Scientist: The target is a bacterial putative integron gene cassette protein: MPFAPIDLDAYVELHMQANPDEDPKDLRTRLKEALTARLAGQKCDCGNPIWVVGSASAGHACFTCITLEAAPDDDYEIAGACTDDEL

The starting antibody Fv, its heavy (HC) and light (LC) chains each numbered sequentially, is: VH: EVQLVQSGAEVKKPGSSVKVSCKASGGTFSNPAYSWVRQAPGQGLEWMGGISPGLDLANYAQKFQGRVTITADESTSTAYMELSSLRSEDTAVYYCARYGRPKRSPFPYIDSWGQGTLVTVSS VL: NFMLTQPHSVSESPGKTVTISCTRSSGNIFGDNIYWYQQRPGSAPTTVIYRYNERPSGVPDRFSGSIDSSSNSASLTISGLKTEDEADYYCQSREAQRGLRVFGGGTKLTVL

Modelled complex:
């Protein structure tokens, strides 16, 4: 099952609804850093592209290394990082 | 609810190997990942390694690299940990643990632990 | 390659509050990678906190967690202490790449 794409700002808003005491500026910064790295071609040690949503929190790594699951199941990815194969 | 049942206690000689099984029931095996964690008498928890069965990929703590082999059999919903070249310091309770995660969460956590398997290494 | 350092023991009276620290030796601590486990004598561990401050179903809300980036540490706070809270507590963190995980050394909580 492919990722559900989401805009970076929309993801921050969604995250803050569930986590109102967190700092949205800090999350936005970490998401932008992970997105920049992904677009520059950063890979997980396993060779897969990094997963921007998870990488903002867990350190820069792919979906599988972060979640321990083989494939996403309606999980979000930042739309700027998605390719047609991921949709 | 996922339940993890481990194989029974074992007494082993130094230099031999042990293989502990962990059978899962009550959930899908292909989704979750498993860790193996040990605890020597009076000591803390020590992560040994884990496997994601859907990917047939295992990862090991550096301390155990070369002595531990973690495998899984999806057809029987069973994970395995084999530790070779046993020493007295390997006397411990060995736990298997299964990960799950909340919906759309990037944060897996252990939601089930096996009962533990005592492995005693003595002359 | 990092270590997580916890105090060896803490104690406090019933009804009071205790905080257990967990300091990461290298690399930045990220709350989303922080877990806490409770282990009562003779039992397997159970998860009491994931994602530094989230509780699995069934864990009382008197268990809470926090992060302090300036000290590179996480904390488990247990308020309204009960005698049943007497246990060993372990923090754990992961390195997202390769799925590596590290436990802290553990803290014995005594409720007197």
């Amino acid at each position: 099952m492919p990722f559900a794409p989401i805009d970076l700002d929309a993801y921050v808003e969604l995250h803050m609804q569930a986590n109102p005491d967190e700092d949205p500026k800090d999350l936005r910064t970490r998401l932008k850093e992970a997105l920049t790295a992904r677009l520059a071609g950063q890979k997980c040690d396993c060779g897969n592209p990094i997963w921007v949503v998870g990488s903002a929190s867990a350190g820069h790594a792919c979906f599988t290394c972060i979640t321990l699951e083989a494939a996403p199941d309606d999980d979000y990815e930042i739309a700027g990082a998605c390719t047609d194969d991921e949709l | 609810e996922v339940q993890l049942v481990q194989s029974g206690a074992e007494v082993k000689k130094p230099g031999s190997s042990v293989k502990v099984s962990c059978k899962a029931s009550g959930g899908t095996f292909s989704n979750p990942a498993y860790s193996w964690v040990r605890q020597a008498p009076g000591q803390g928890l020590e992560w040994m390694g884990g496997i994601s069965p859907g990917l047939d990929l295992a990862n090991y703590a550096q301390k155990f690299q070369g002595r531990v082999t973690i495998t899984a059999d999806e057809s029987t919903s069973t994970a395995y940990m084999e530790l070779s070249s046993l020493r007295s310091e390997d006397t411990a309770v060995y736990y298997c643990a299964r990960y799950g995660r909340p919906k759309r969460s990037p944060f897996p956590y252990i939601d089930s632990w096996g009962q533990g398997t005592l492995v005693t290494v003595s002359s | 390659n990092f270590m997580l350092t916890q105090p060896h023991s803490v104690s406090e009276s019933p009804g009071k509050t205790v905080t257990i620290s967990c300091t990461r030796s290298s690399g930045n601590i990220f709350g989303d990678n922080i877990y806490w486990y409770q282990q009562r004598p003779g039992s397997a561990p159970t998860t009491v906190i994931y994602r530094y401050n989230e509780r699995p179903s069934g864990v009382p809300d008197r268990f809470s967690g926090s992060i302090d980036s300036s000290s590179n540490s996480a904390s488990l706070t247990i308020s309204g202490l009960k005698t049943e809270d007497e246990a060993d507590y372990y923090c754990q963190s992961r390195e997202a790449q390769r799925g590596l995980r590290v436990f802290g050394g553990g803290t014995k909580l005594t409720v007197l």

Colleague: Every structure and binding outcome here is predicted, and none is measured.

Scientist: LC R51 hydrogen-bonds to target H15 and N19 and salt-bridges E22, while LC F30 grazes target R30 and S57. Would LC F30H/R51I hurt binding?

Colleague: Yes, it's predicted to hurt. LC H30 makes no lasting contact, and LC I51 only brushes target S57. Losing arginine's polar network probably matters, especially as LC E54 now sits near the similarly negative target E22, though neither replacement is isolated.

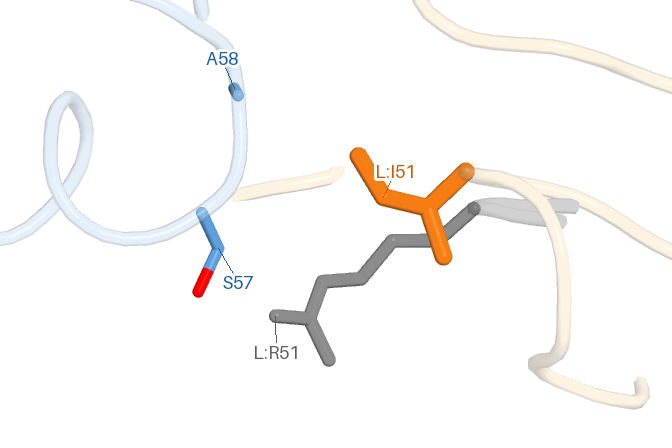
LC R51I near target S57 and A58, with the old binder overlaid on the new pose, the old side chain gray, the new orange and target residues blue. Throughout, dashed lines are the polar contacts of just the one model drawn; a bond that most other predictions lack is treated as absent in the text.

Scientist: HC F107, in CDR-H3, rests against target S57. If I introduce HC F107R, does binding go down?

Colleague: Yes, predicted binding drops. The arginine lies against target A58 and forms no salt bridge, so its charge may go uncompensated.

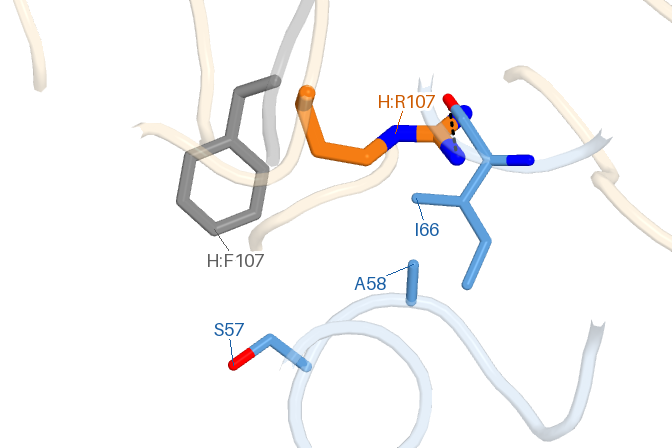
HC F107R beside target S57, A58 and I66.

Scientist: Is HC F107I, at that same S57 contact, a stronger binder?

Colleague: Yes, it's predicted to be stronger and becomes the incumbent, the design we build on. Isoleucine only skims target A58, but LC R94 gains a hydrogen bond to target C65's backbone and LC A96 meets target I66. The benefit may come through those neighbours.

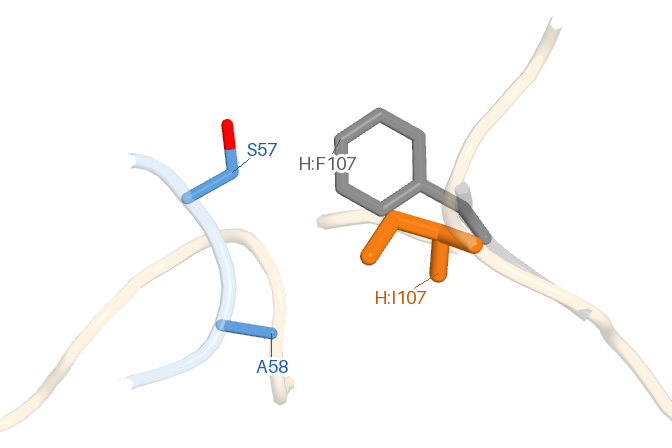
HC F107I beside target S57 and A58.

Scientist: LC N33, in CDR-L1, now hardly reaches target A58. Would LC N33W hurt how the binder sticks?

Colleague: No, no real effect is predicted, so the incumbent stays. Tryptophan hydrogen-bonds to target A58's backbone and covers A58 and I66, but LC A96 loses its I66 contact, perhaps an even trade.

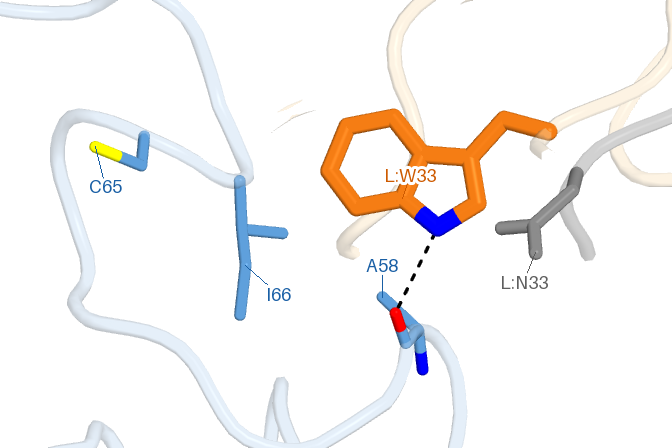
LC N33W beside target A58, C65 and I66.

Scientist: In CDR-H1, HC N31 contacts target E69 and A70's backbone, and HC A33 sits against target L68. With HC N31Q/A33R, does binding go down?

Colleague: Yes, predicted binding drops sharply, leaving no reliable pose to read contacts from. Arginine may be too bulky for alanine's place, but either replacement could be responsible.

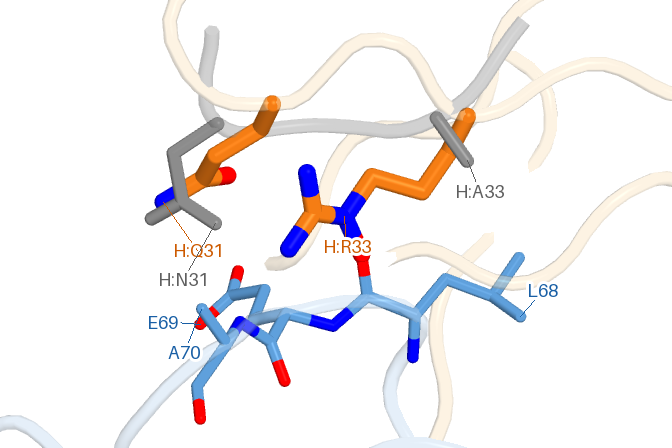
HC N31Q/A33R with target L68, E69 and A70.

Scientist: LC R94, in CDR-L3, hydrogen-bonds to the target backbone at C65 and I66 and leans on L68, while LC N33 grazes target A58. Is LC N33S/R94K a stronger binder?

Colleague: No, it's modelled as weaker. Serine makes no stable contact, and lysine merely brushes target I66. Lysine keeps the charge but probably can't bridge two backbone carbonyls as arginine's forked tip can. Serine may contribute too.

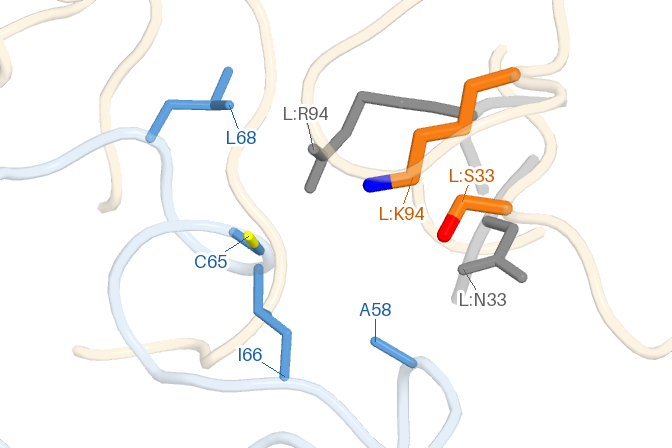
LC N33S/R94K with target A58, C65, I66 and L68.

Scientist: HC L55, in CDR-H2, rests on target A70, and HC I107 skims target A58. Would HC L55R/I107Y hurt?

Colleague: No, it's actually predicted to help, and becomes the incumbent. Arginine lies against target T64, tyrosine both contacts and hydrogen-bonds to target S57, and HC P108 picks up target I66. A hydroxyl plausibly suits that serine, but the credit can't be divided.

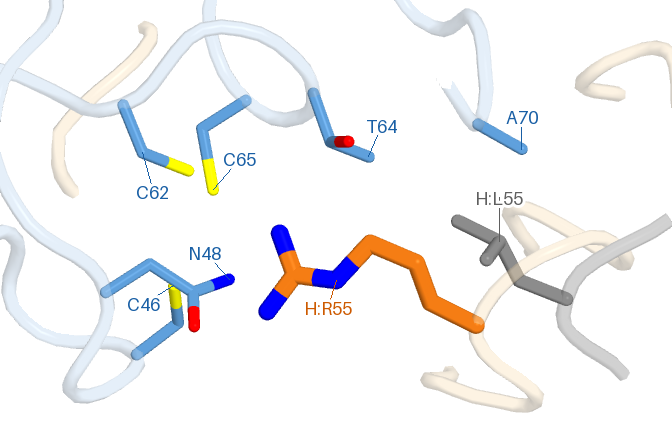
HC L55R near target C46, C62, T64 and A70.

Scientist: LC F30, in CDR-L1, now has no lasting target contact. If I introduce LC F30R, does binding go down?

Colleague: No, predicted binding goes up, and we keep it. Arginine hydrogen-bonds to target S57's backbone, probably helped by its reach and by donor groups that phenylalanine lacks.

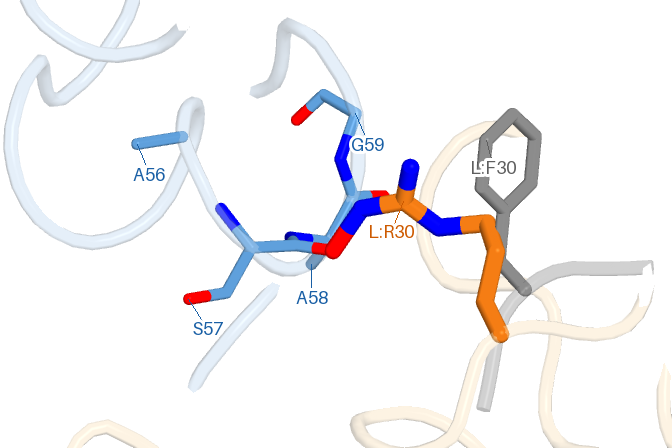
LC F30R beside target A56, S57, A58 and G59.

Scientist: HC K103 makes no persistent contact, and LC A96 sits against target I66. Is HC K103N with LC A96Y a stronger binder?

Colleague: No, it's predicted to be much weaker. Tyrosine contacts target A58 and I66, HC R104 gains salt bridges, and HC P53 leaves target L68, E69 and A70. These contacts don't explain such a large drop, though tyrosine's bulk or the lost positive charge might contribute.

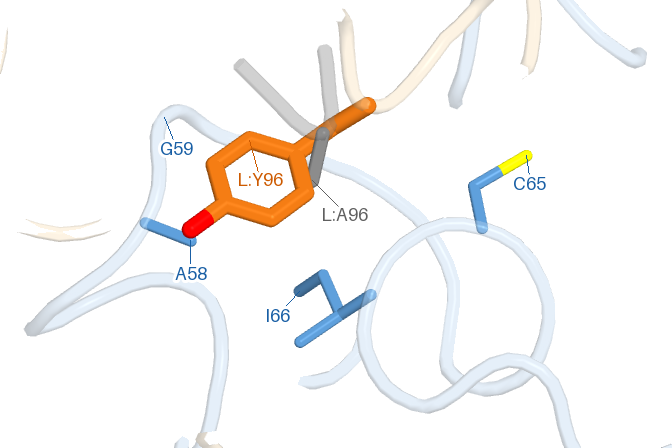
LC A96Y beside target A58, G59, C65 and I66.

Scientist: HC R55 now grazes target C46 and C62, and LC R101 grazes target L68. Would HC R55L with LC R101F hurt?

Colleague: No, little change is expected, so the incumbent stays. Leucine meets target T64 and A70, and phenylalanine meets L68. HC N31 gains bonds to target E69 and A70 as HC P53 leaves that stretch, so the changes may cancel.

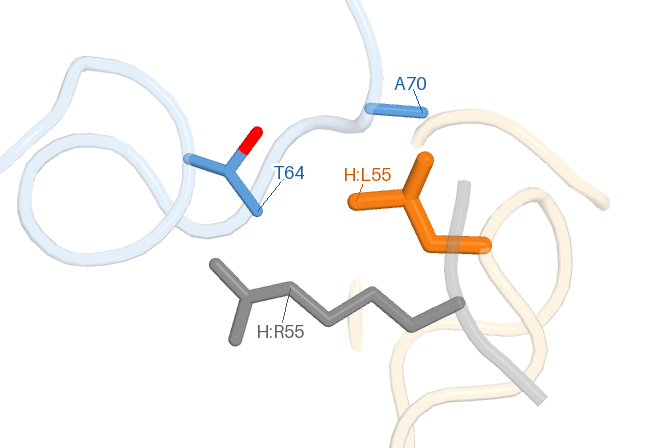
HC R55L near target T64 and A70, with the old binder overlaid on the new pose.

Scientist: HC R104, in CDR-H3, salt-bridges target D74 and hydrogen-bonds to its backbone and to Y76. If I introduce HC R104F, does binding go down?

Colleague: Yes, it drops in the prediction. Phenylalanine scarcely reaches target D74. This acidic site apparently needs charge and hydrogen bonds that a plain ring can't supply.

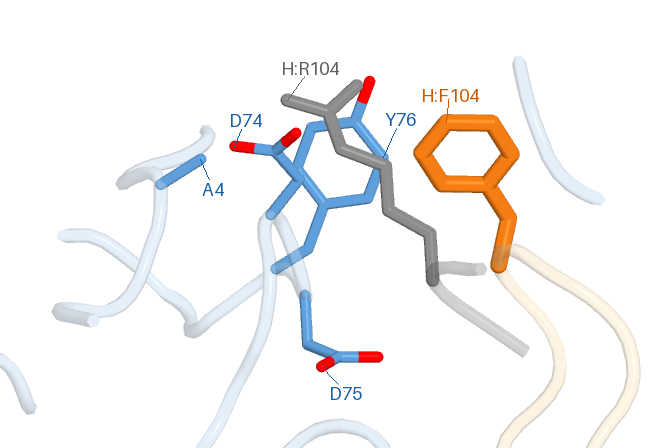
HC R104F near target A4, D74, D75 and Y76.

Scientist: HC S52 and LC R101 each touch target L68 lightly. Is HC S52I with LC R101Y a stronger binder?

Colleague: Yes, it's computed to be stronger and becomes the incumbent. Isoleucine nestles against target L68 and A70, while tyrosine only brushes L68. HC N31 again takes over from HC P53 at target E69 and A70. Better hydrophobic cover is a plausible reason, though neither replacement is tested alone.

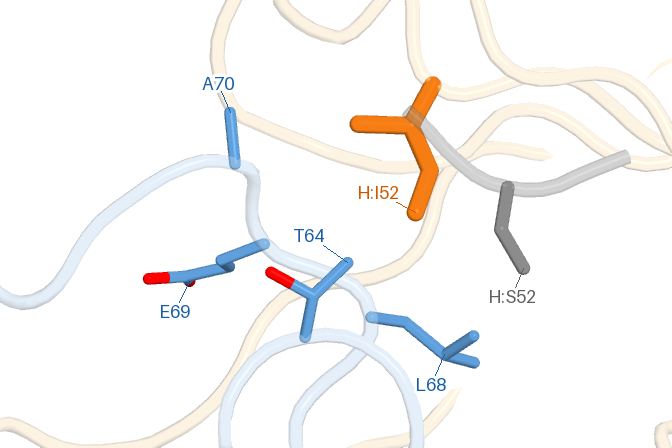
HC S52I beside target T64, L68, E69 and A70.

Scientist: LC G99, in CDR-L3, has no regular target partner. Would LC G99K hurt binding?

Colleague: No, no real effect is predicted, and glycine stays. Lysine skims target D45 and C65 without a salt bridge, probably too loosely to help, and LC D32 loses its packing against target S57.

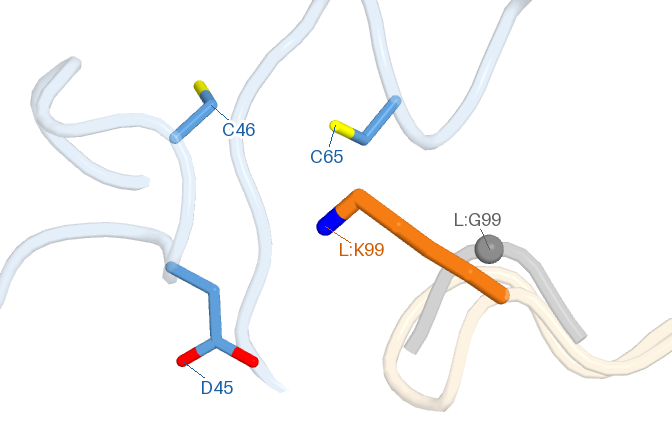
LC G99K near target D45, C46 and C65.

Scientist: LC N33 now has no consistent contact. If I introduce LC N33L, does binding go down?

Colleague: No, predicted binding holds steady, so asparagine stays. Leucine and LC R30 both settle against target A58, while LC Q97 loses target G59. As with tryptophan, extra contact here seems to add little.

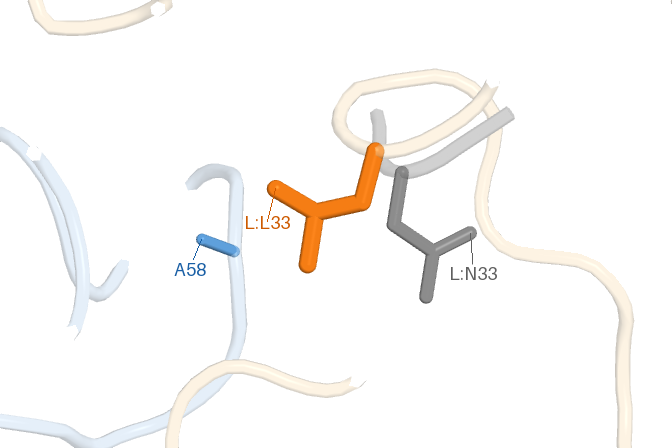
LC N33L beside target A58.

Scientist: HC P108 fits against target I66, T67 and L68. Is HC P108L a stronger binder?

Colleague: No, it's predicted to be weaker. Leucine keeps target T67 and L68 but loses I66, and HC N31 loses bonds to target E69 and A70. Proline's compact, rigid ring may hold CDR-H3 in a shape that fits.

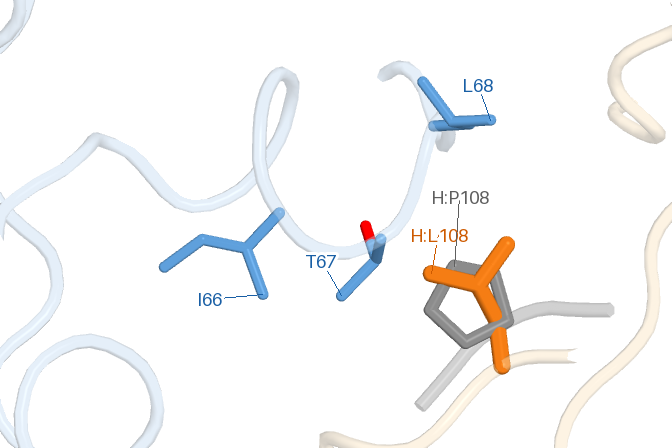
HC P108L beside target I66, T67 and L68.

Scientist: Which design comes out best overall?

Colleague: The incumbent with HC S52I/L55R/F107Y and LC F30R/R101Y, which has a confidently modelled interface and is predicted to bind far better than the start: VH: EVQLVQSGAEVKKPGSSVKVSCKASGGTFSNPAYSWVRQAPGQGLEWMGGIIPGRDLANYAQKFQGRVTITADESTSTAYMELSSLRSEDTAVYYCARYGRPKRSPYPYIDSWGQGTLVTVSS VL: NFMLTQPHSVSESPGKTVTISCTRSSGNIRGDNIYWYQQRPGSAPTTVIYRYNERPSGVPDRFSGSIDSSSNSASLTISGLKTEDEADYYCQSREAQRGLYVFGGGTKLTVL

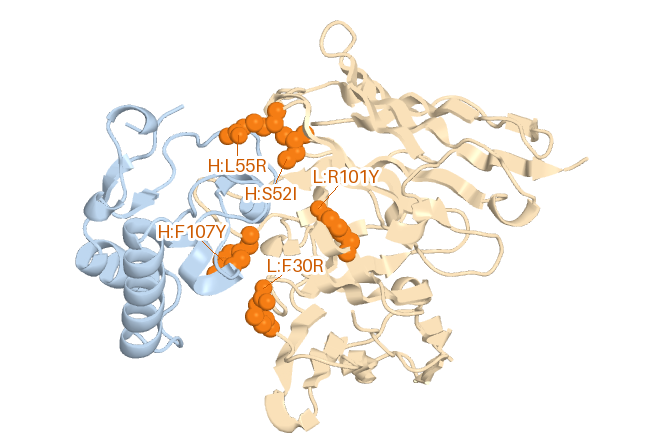
The final complex, with the target pale blue, the binder pale orange and side chains that differ from the start as orange spheres.

Scientist: So what does this target want from a binder?

Colleague: The predictions favor snug hydrophobic cover around target I66 and L68, from HC A33, I52, Y99 and P108 and LC A96. They favor arginines facing the acidic sites: HC R101 at target E69 and D75, HC R104 at target D74, and LC R51 at target E22. They also favor hydrogen bonds to exposed target backbone, from HC N31 and R55 and LC R30, R94 and Q97.

HC 107 accepts isoleucine or, alongside HC R55, tyrosine, but arginine there is disfavored. Extra bulk at LC 33 or charge at LC 99 brings no predicted gain. The predictions argue against trading away well-bonded arginines or HC P108 and, less certainly because those replacements come in pairs, against enlarging HC A33 or LC A96.